Biochemist: The target is a retrotransposon gag domain-containing protein from Eumetazoa, possibly just one domain of it: MDTFKPPGEMRFAIGNVAENWKSWVQKFKNFMLASEKNSKPENVKIAILLNLLGDEGVASYNTFKKTEGEQLEEVLKCFEEHCNPHQNIVFERYKFFSCKQREGQTFDNYLTQLKTLVTTCDFGDQQESLIRDRIVLGINDSSLQERMPREPSLNL

The starting design is a 90-residue minibinder: SREARALRAMISMLLQTIRETKRLIRELERKARERGGEEREFYEEKISFYRGVVEHFLEEVEEYLERLRRRGERRIYEEMRRRLEEVRRQ

This is the structural model for those sequences.
């Protein structure tokens, strides 16, 4: 009989994130109990959690307010709130609406960034039209500059 | 015009999202009142963050409203300004 299997990767970006978290955390708690890790210091248990969550989990954790003497249960509550569908949708929309084409960023890269951001915004059947509208409002000036160099600008 | 339709659609979605963000803030305020110490501070900092998010959305709406005004889209401008005032009251 092998040692107890740790939980698989938590998927923060794919599917129903709140449901993914519920399922993942149950497996994590079972793993901690079965592997007798619950008696470890709280900072060690948090380190185990973050190691199992991977890069996406660490990135999320870095956005949480930290306090001295942080407890594992407090960190798990923060992840549960982070995975809250209402809060998650608002934050994802904030990222979408804040996403502007950076200086030097290509149109293709910007479009890819927008297409990625929009998938978690719960815009429903408006998803494609909102991408196009965002591009029209944000890219029109840039596209005119790239596609139609003005005669004066060419003669500079 | 195509830009005017895009401005109206974008303002509409921003206003809907402001409405949802305000609901989230009220939810967090209720939780904060039920807690003390570090738990309360946790919720109060989230409230502060989302109030900043609402302010950011409102700035975007105002920018898009100004673009409608400059383009002479008075009917759409007045419609969207009215909806903004409704959202601010909520």
């Amino acid at each position: 009989m092998d040692t107890f299997k740790p939980p698989g990767e938590m998927r923060f970006a794919i599917g129903n994130v709140a449901e993914n978290w519920k399922s993942w955390v149950q497996k994590f708690k079972n793993f901690m109990l079965a592997s007798e890790k619950n008696s470890k210091p709280e900072n060690v248990k948090i380190a185990i959690l973050l190691n199992l969550l991977g890069d996406e989990g660490v990135a999320s954790y870095n956005t949480f307010k930290k306090t001295e003497g942080e407890q594992l249960e407090e960190v798990l509550k923060c992840f549960e709130e982070h995975c809250n569908p209402h809060q998650n949708i608002v934050f994802e929309r904030y990222k979408f609406f804040s996403c502007k084409q950076r200086e030097g960023q290509t149109f293709d890269n910007y479009l890819t960034q927008l297409k990625t951001l929009v998938t978690t915004c719960d815009f429903g059947d408006q998803q494609e039209s909102l991408i196009r509208d965002r591009i029209v409002l944000g890219i029109n000036d840039s596209s005119l500059q790239e596609r139609m160099p003005r005669e004066p600008s060419l003669n500079l | 015009s195509r830009e005017a339709r895009a401005l109206r659609a974008m303002i509409s979605m921003l206003l809907q999202t402001i409405r949802e963000t305000k609901r989230l803030i009220r939810e967090l305020e209720r939780k904060a009142r039920e807690r003390g110490g570090e738990e309360r501070e946790f919720y109060e900092e989230k409230i502060s963050f989302y109030r900043g998010v609402v302010e950011h959305f409102l700035e975007e709406v105002e920018e898009y409203l100004e673009r409608l005004r400059r383009r002479g889209e008075r009917r759409i401008y007045e419609e969207m300004r009215r909806r903004l005032e409704e959202v601010r009251r909520q």

How does it sit on the target?

Structural biologist: Every structure and effect on binding here is computed, not measured. The binder lays two helices against the target. On the first, A6, L7, M10, M13 and L14 cover a patch that includes target F97, L130 and L137, while T17 hydrogen-bonds to target R93. On the second, F49, Y50, V53, H56 and F57 follow the target helix carrying V90, Y94 and F97. The binder's connecting loop lies near target E74 and K77. This design is our baseline until something outranks it.

Biochemist: Trial 1 changes the binder's A to L at position 6 and M to Y at position 10. What is the predicted consequence for target engagement?

Structural biologist: Probably weaker engagement. Both positions lose their packing against target L137. Binder Y10 gains a hydrogen bond to target R134, but binder Y64 loses its own. The larger side chains may fit this patch poorly, though their effects can't be separated.

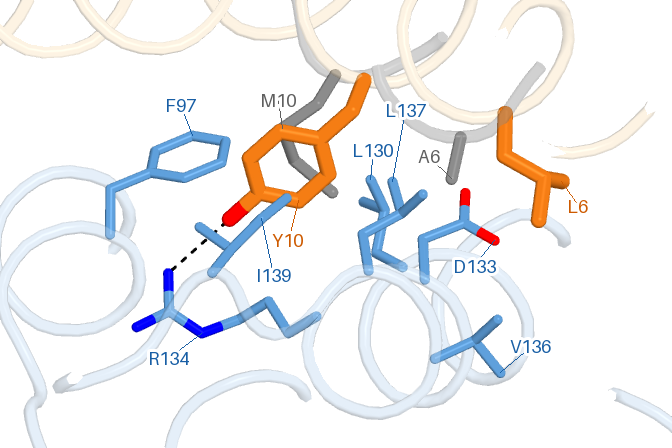
A to L at position 6 and M to Y at position 10, old side chains gray and new orange, with target residues including R134 and L137 in blue. Only one of the repeated predictions is pictured each time, with dashes for its possible hydrogen bonds; only those that persist from model to model count as bonds in the text.

Biochemist: Trial 2 makes A to H at position 6, Q to R at position 16 and L to M at position 24. Does that cost any binding?

Structural biologist: Yes, predicted binding falls. Binder H6 adds a hydrogen bond to target D133, M24 still rests on target Q87, and R16 only grazes the target. The pose shifts, bringing the second helix against target F12, A13 and I14. These added contacts don't explain the loss.

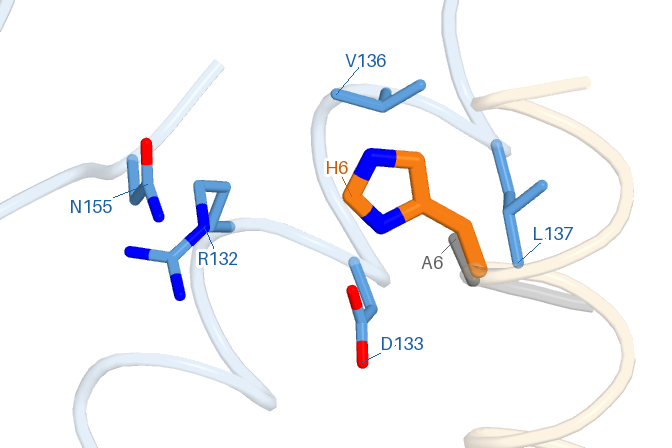
A to H at position 6, near target D133, V136 and L137.

Biochemist: Does trial 3, R to D at position 23 and E to Q at position 45, lose or gain affinity?

Structural biologist: Neither, as modelled, so the baseline stays. Position 23 hardly reaches target H86 in either form. Binder Q45 gives up the salt bridge to target K65, while binder Y43 picks up a hydrogen bond to target E81. That bridge seems dispensable, or its loss is offset.

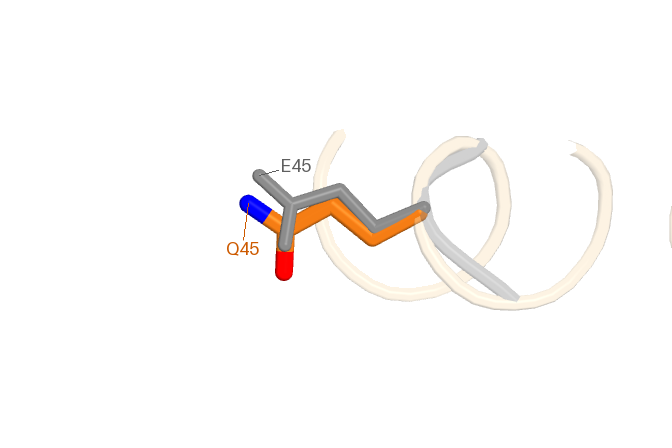
E to Q at position 45, with no target residue close enough to show.

Biochemist: Trial 4 has M to A at position 10 and Y to R at position 50. Would you estimate that it strengthens, weakens or preserves binding?

Structural biologist: Weakens it greatly, by this estimate. Binder M10 packs against target F97, D133, R134 and L137, whereas alanine merely brushes L137. Arginine loses the tyrosine's packing on target Q87 and V90, and the binder moves. Stripping nonpolar surface from both helices is a plausible cause.

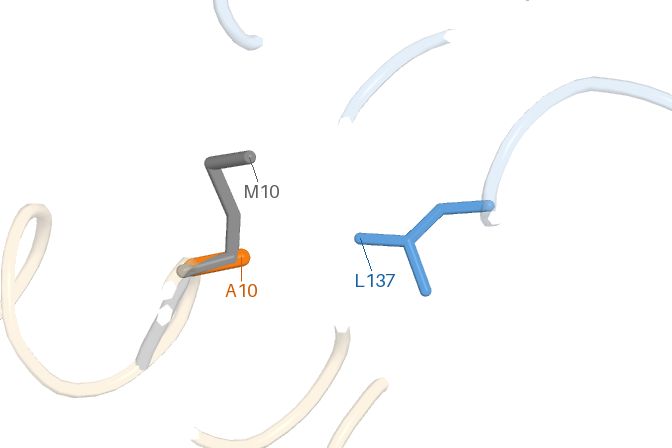
M to A at position 10, beside target L137.

Biochemist: What do you predict for trial 5, with T to D at position 17, E to K at position 39 and F to Y at position 49?

Structural biologist: Probably far weaker engagement. In the baseline, T17 bonds to target R93, E39 pairs with target K77, and F49 lies on target F91 and Y94. The variant can't be placed reliably, so there are no new contacts to explain the drop.

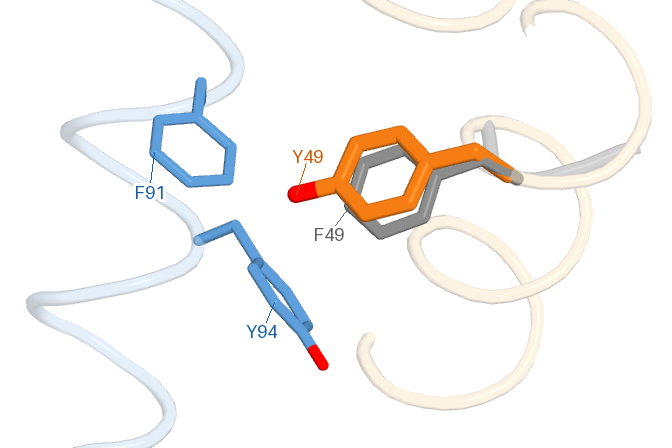
F to Y at position 49, overlaid on the baseline pose beside target F91 and Y94.

Biochemist: Trial 6 combines A to H at position 6, V to W at position 53 and H to Q at position 56. Is there a cost?

Structural biologist: Yes, a large loss of predicted binding. The tryptophan spreads from target Y94 onto V90 and F91, H6 bonds to target D133, and Q56 bonds to target Y94 instead of S98. But binder F49 leaves target F91, Y50 leaves target Q87, and E60 loses its salt bridge to target K100. The bulky ring may displace its neighbours, though it isn't tested alone.

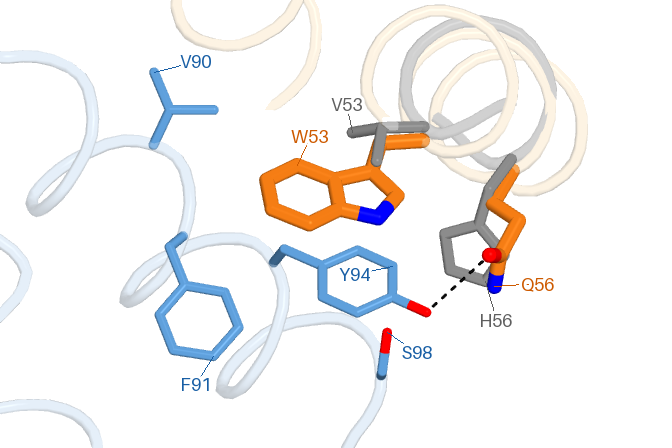
V to W at position 53 and H to Q at position 56, with target V90, F91, Y94 and S98.

Biochemist: In trial 7, E to F at position 27 accompanies F to A at position 49. Is affinity gained or lost?

Structural biologist: Predicted affinity is about level. Binder F27 finds no lasting partner, and A49 keeps target F91 but loses Y94. The pose adjusts so that binder Y50 and V53 also meet target F91, perhaps covering for the missing ring.

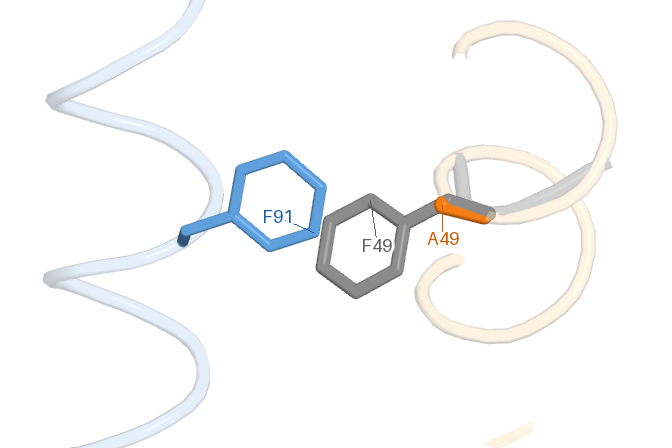
F to A at position 49, next to target F91.

Biochemist: What is your estimate for trial 8, A to T at position 6 and Q to L at position 16?

Structural biologist: Binding weakens, by this estimate. Threonine hydrogen-bonds to target D133 but no longer packs against V136. Leucine loses the glutamine's faint touch on target R93. A branched side chain may sit awkwardly at position 6, but either substitution could be responsible.

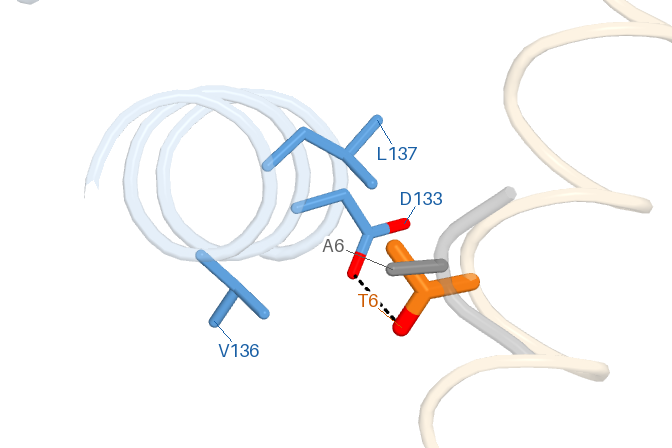
A to T at position 6, facing target D133, V136 and L137.

Biochemist: Trial 9 brings A to G at position 6, M to K at position 13 and T to V at position 21. What happens to engagement?

Structural biologist: It is predicted to be much weaker, and no trustworthy pose emerges. Binder M13 normally sits among target F97, F123 and L130, an unwelcoming place for a charge. Glycine removes the methyl that meets target V136 and can loosen a helix, while valine removes a hydroxyl near target V90. These are only possible causes.

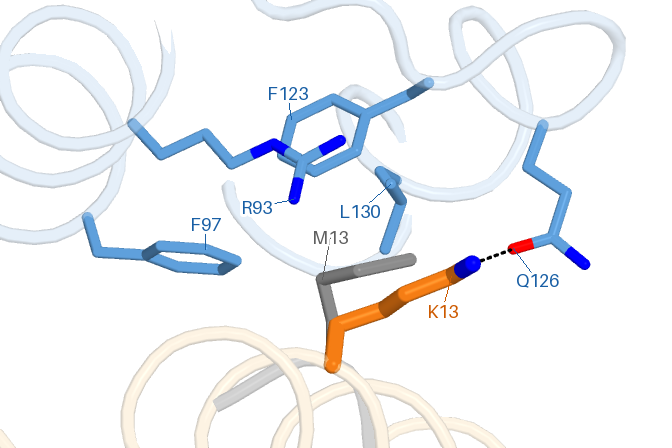
M to K at position 13, among target F97, F123 and L130.

Biochemist: Does trial 10, T to S at position 17 and H to F at position 56, cost us anything?

Structural biologist: No cost; modelled binding holds. Serine keeps the hydrogen bond to target R93, though not the packing. Phenylalanine loses the bond to target S98 but lies against Y94, F97 and S98. A retained hydroxyl and a retained ring may be enough.

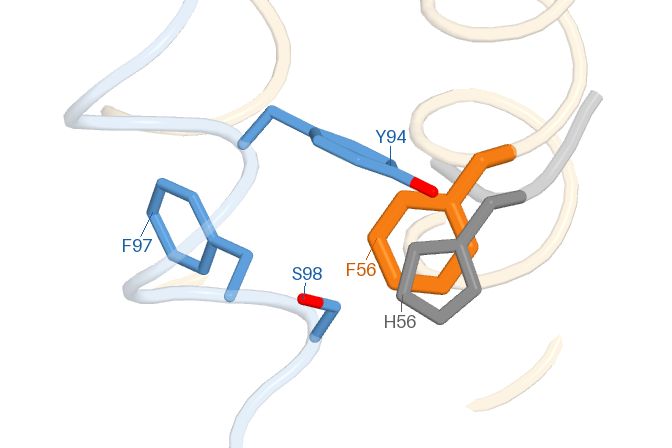
H to F at position 56, with target Y94, F97 and S98.

Biochemist: Trial 11 pairs L to V at position 7 with F to W at position 57. How does affinity compare with the baseline?

Structural biologist: It loses a great deal of predicted affinity. Valine still reaches target L137, but the ring at position 57 trades target F97 for V90 while keeping Y94. The binder shifts, and its R67 loses a hydrogen bond to the backbone of target L137. Tryptophan may be too large for the original seating.

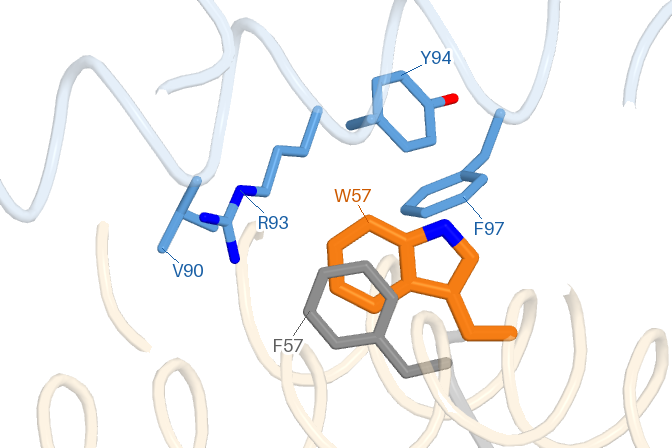
F to W at position 57, near target V90, Y94 and F97.

Biochemist: Does trial 12, Y to F at position 50 and F to L at position 57, strengthen, weaken or preserve binding?

Structural biologist: Preserves it, by this estimate. Binder F50 still covers target Q87 and V90, suggesting the hydroxyl is unnecessary. Leucine lets go of target Y94 but holds F97, which binder T17 now touches too.

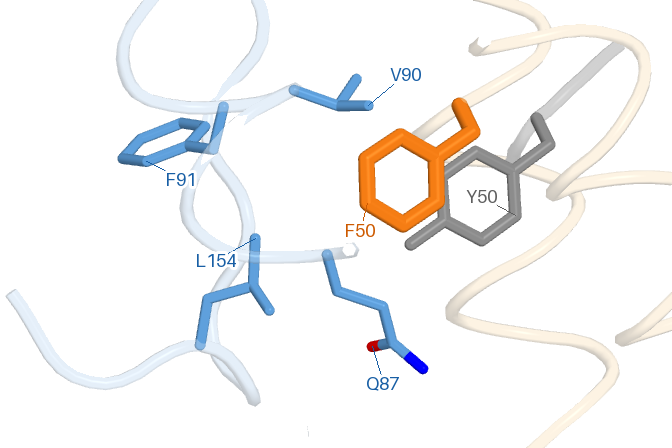
Y to F at position 50, with target Q87, V90 and F91.

Biochemist: Predict the consequence of trial 13, A to I at position 6 and H to Q at position 56.

Structural biologist: Probably weaker engagement. Isoleucine loses target V136. Glutamine keeps the bond to target S98 but stops packing on Y94, and binder E60 again parts from target K100. Every replacement of binder A6 so far comes with a decline, although always alongside other substitutions.

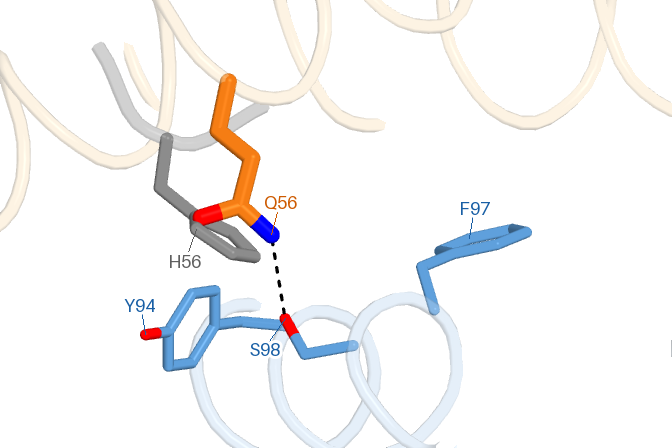
H to Q at position 56, beside target Y94, F97 and S98.

Biochemist: Trial 14 uses F to L at position 49 and F to Y at position 57. Do we give up any binding?

Structural biologist: No, binding is expected to hold. Leucine loses steady contact with the target, while tyrosine keeps target Y94 and F97 and bonds to the Y94 backbone. In the shifted pose, binder T17 moves from target R93 to F97, and binder V53 replaces T21 against target V90. The exchanges appear to balance.

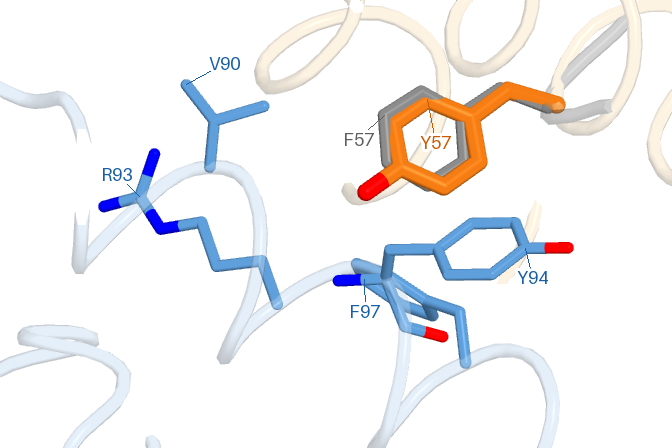
F to Y at position 57, near target R93, Y94 and F97.

Biochemist: Is affinity lost or gained in trial 15, with E to M at position 3 and Y to F at position 50?

Structural biologist: Neither, in the prediction, so the starting design remains the baseline. Methionine settles against target V136, L137 and N140, where glutamate only skims the surface, and binder F50 keeps the tyrosine's contacts. Extra packing at this edge brings no evident benefit.

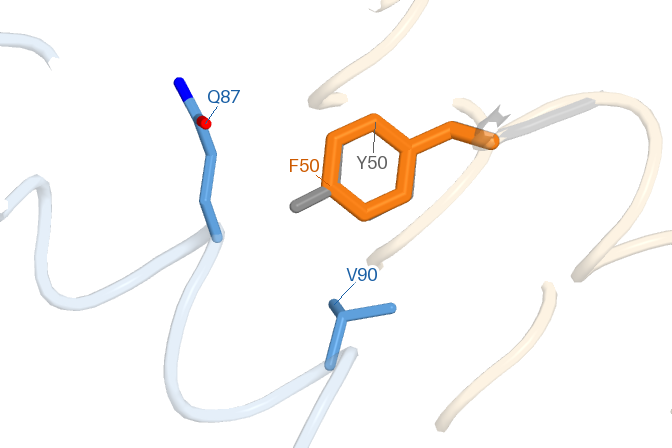
Y to F at position 50, against target Q87 and V90.

Biochemist: Trial 16 makes E to M at position 20 and Y to F at position 50. What is your best estimate?

Structural biologist: Binding strengthens, by this estimate, and both substitutions enter the baseline. Position 20 exchanges a backbone hydrogen bond with target H86 for packing on target I89 and V90, and binder Q16 gains a hydrogen bond to target R93. Binder F50 keeps the same partners, as in the level trials 12 and 15. That points to methionine suiting its nonpolar neighbours, though no variant isolates it.

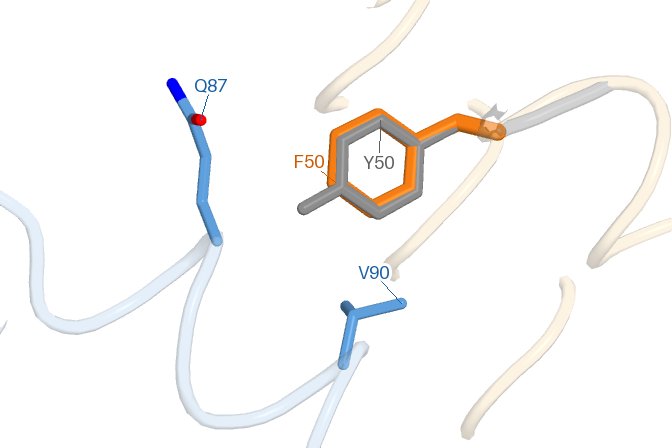
Y to F at position 50, alongside target Q87 and V90.

Biochemist: On that baseline, trial 17 adds L to A at position 7, E to G at position 38 and E to L at position 39. What is predicted for engagement?

Structural biologist: Probably stronger engagement, and all three carry forward. Neither glutamate has a steady partner in the trial 16 design. Now G38 makes a backbone hydrogen bond with target E74, and L39 lies against target E74 and K77. Binder M20, L28 and F42 gain packing on target R93, E81 and F64 respectively, while A7 scarcely reaches target L137. Removing negative charge near target E74 may let the loop settle closer, but the credit belongs to the set.

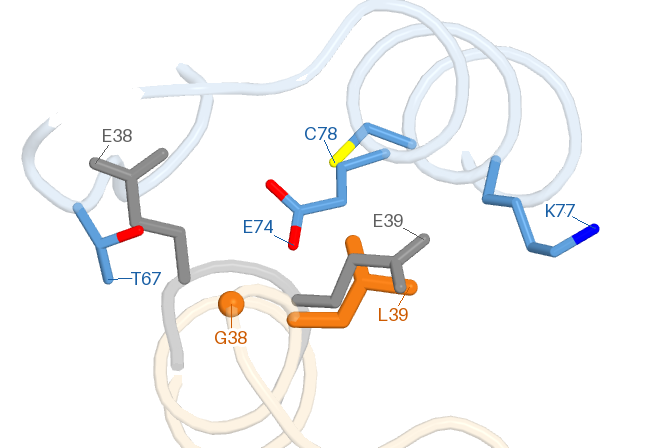
E to G at position 38 and E to L at position 39, near target E74, K77 and C78.

Biochemist: Does trial 18, M to L at position 10 and E to D at position 59, cost anything against this baseline?

Structural biologist: No, computed binding holds, but without a gain neither is kept. Leucine retains target D133, R134 and L137 while losing F97. Aspartate forms a salt bridge with target R147, where glutamate has no stable contact. The effects may be small or may cancel.

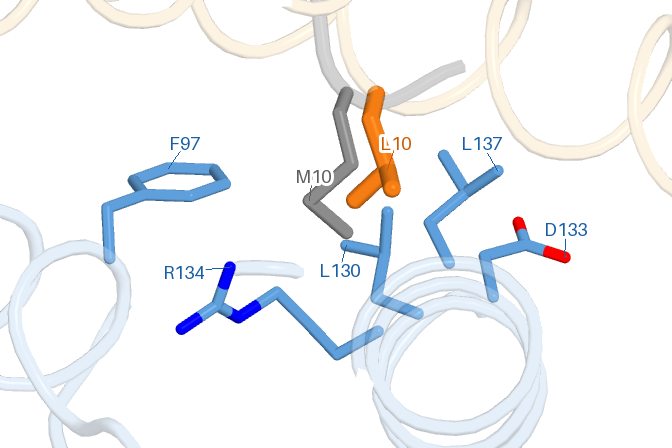
M to L at position 10, with target F97, D133, R134 and L137.

Biochemist: Which design is best overall?

Structural biologist: The trial 17 design, which outranks the start and has a confidently predicted interface. It carries L to A at position 7, E to M at position 20, E to G at position 38, E to L at position 39 and Y to F at position 50.

Its sequence is: SREARAARAMISMLLQTIRMTKRLIRELERKARERGGGLREFYEEKISFFRGVVEHFLEEVEEYLERLRRRGERRIYEEMRRRLEEVRRQ

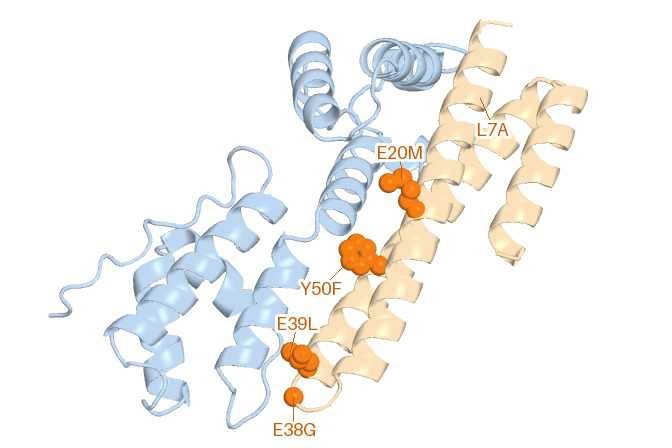
The whole final complex, target pale blue and binder pale orange, with side chains that differ from the start as orange spheres.

Biochemist: So what does this target want from a binder?

Structural biologist: Since substitutions come in groups, each preference is an inference. The predictions favor a nonpolar core of binder M10, M13, L14 and F57 around target F97, with alanine at position 6 against target V136 and L137. Leucine seems acceptable at 10, and leucine or tyrosine at 57. They also favor a small hydroxyl side chain at 17 by target R93, rings at 50 and 56, and compact valine at 53. Binder E60, Y64 and R67 supply polar links to target K100, R134 and the L137 backbone.

The predicted gains come with replacing glutamates: methionine at 20, which ends up against target R93, and glycine at 38 with leucine at 39 near target E74. Binder positions 3, 23, 27 and 45 look forgiving, and 49 tolerates smaller side chains. The predictions disfavor designs that replace A6, shrink 10 to alanine, put charge at 13, 17 or 50, use glutamine at 56, or place tryptophan at 53 or 57.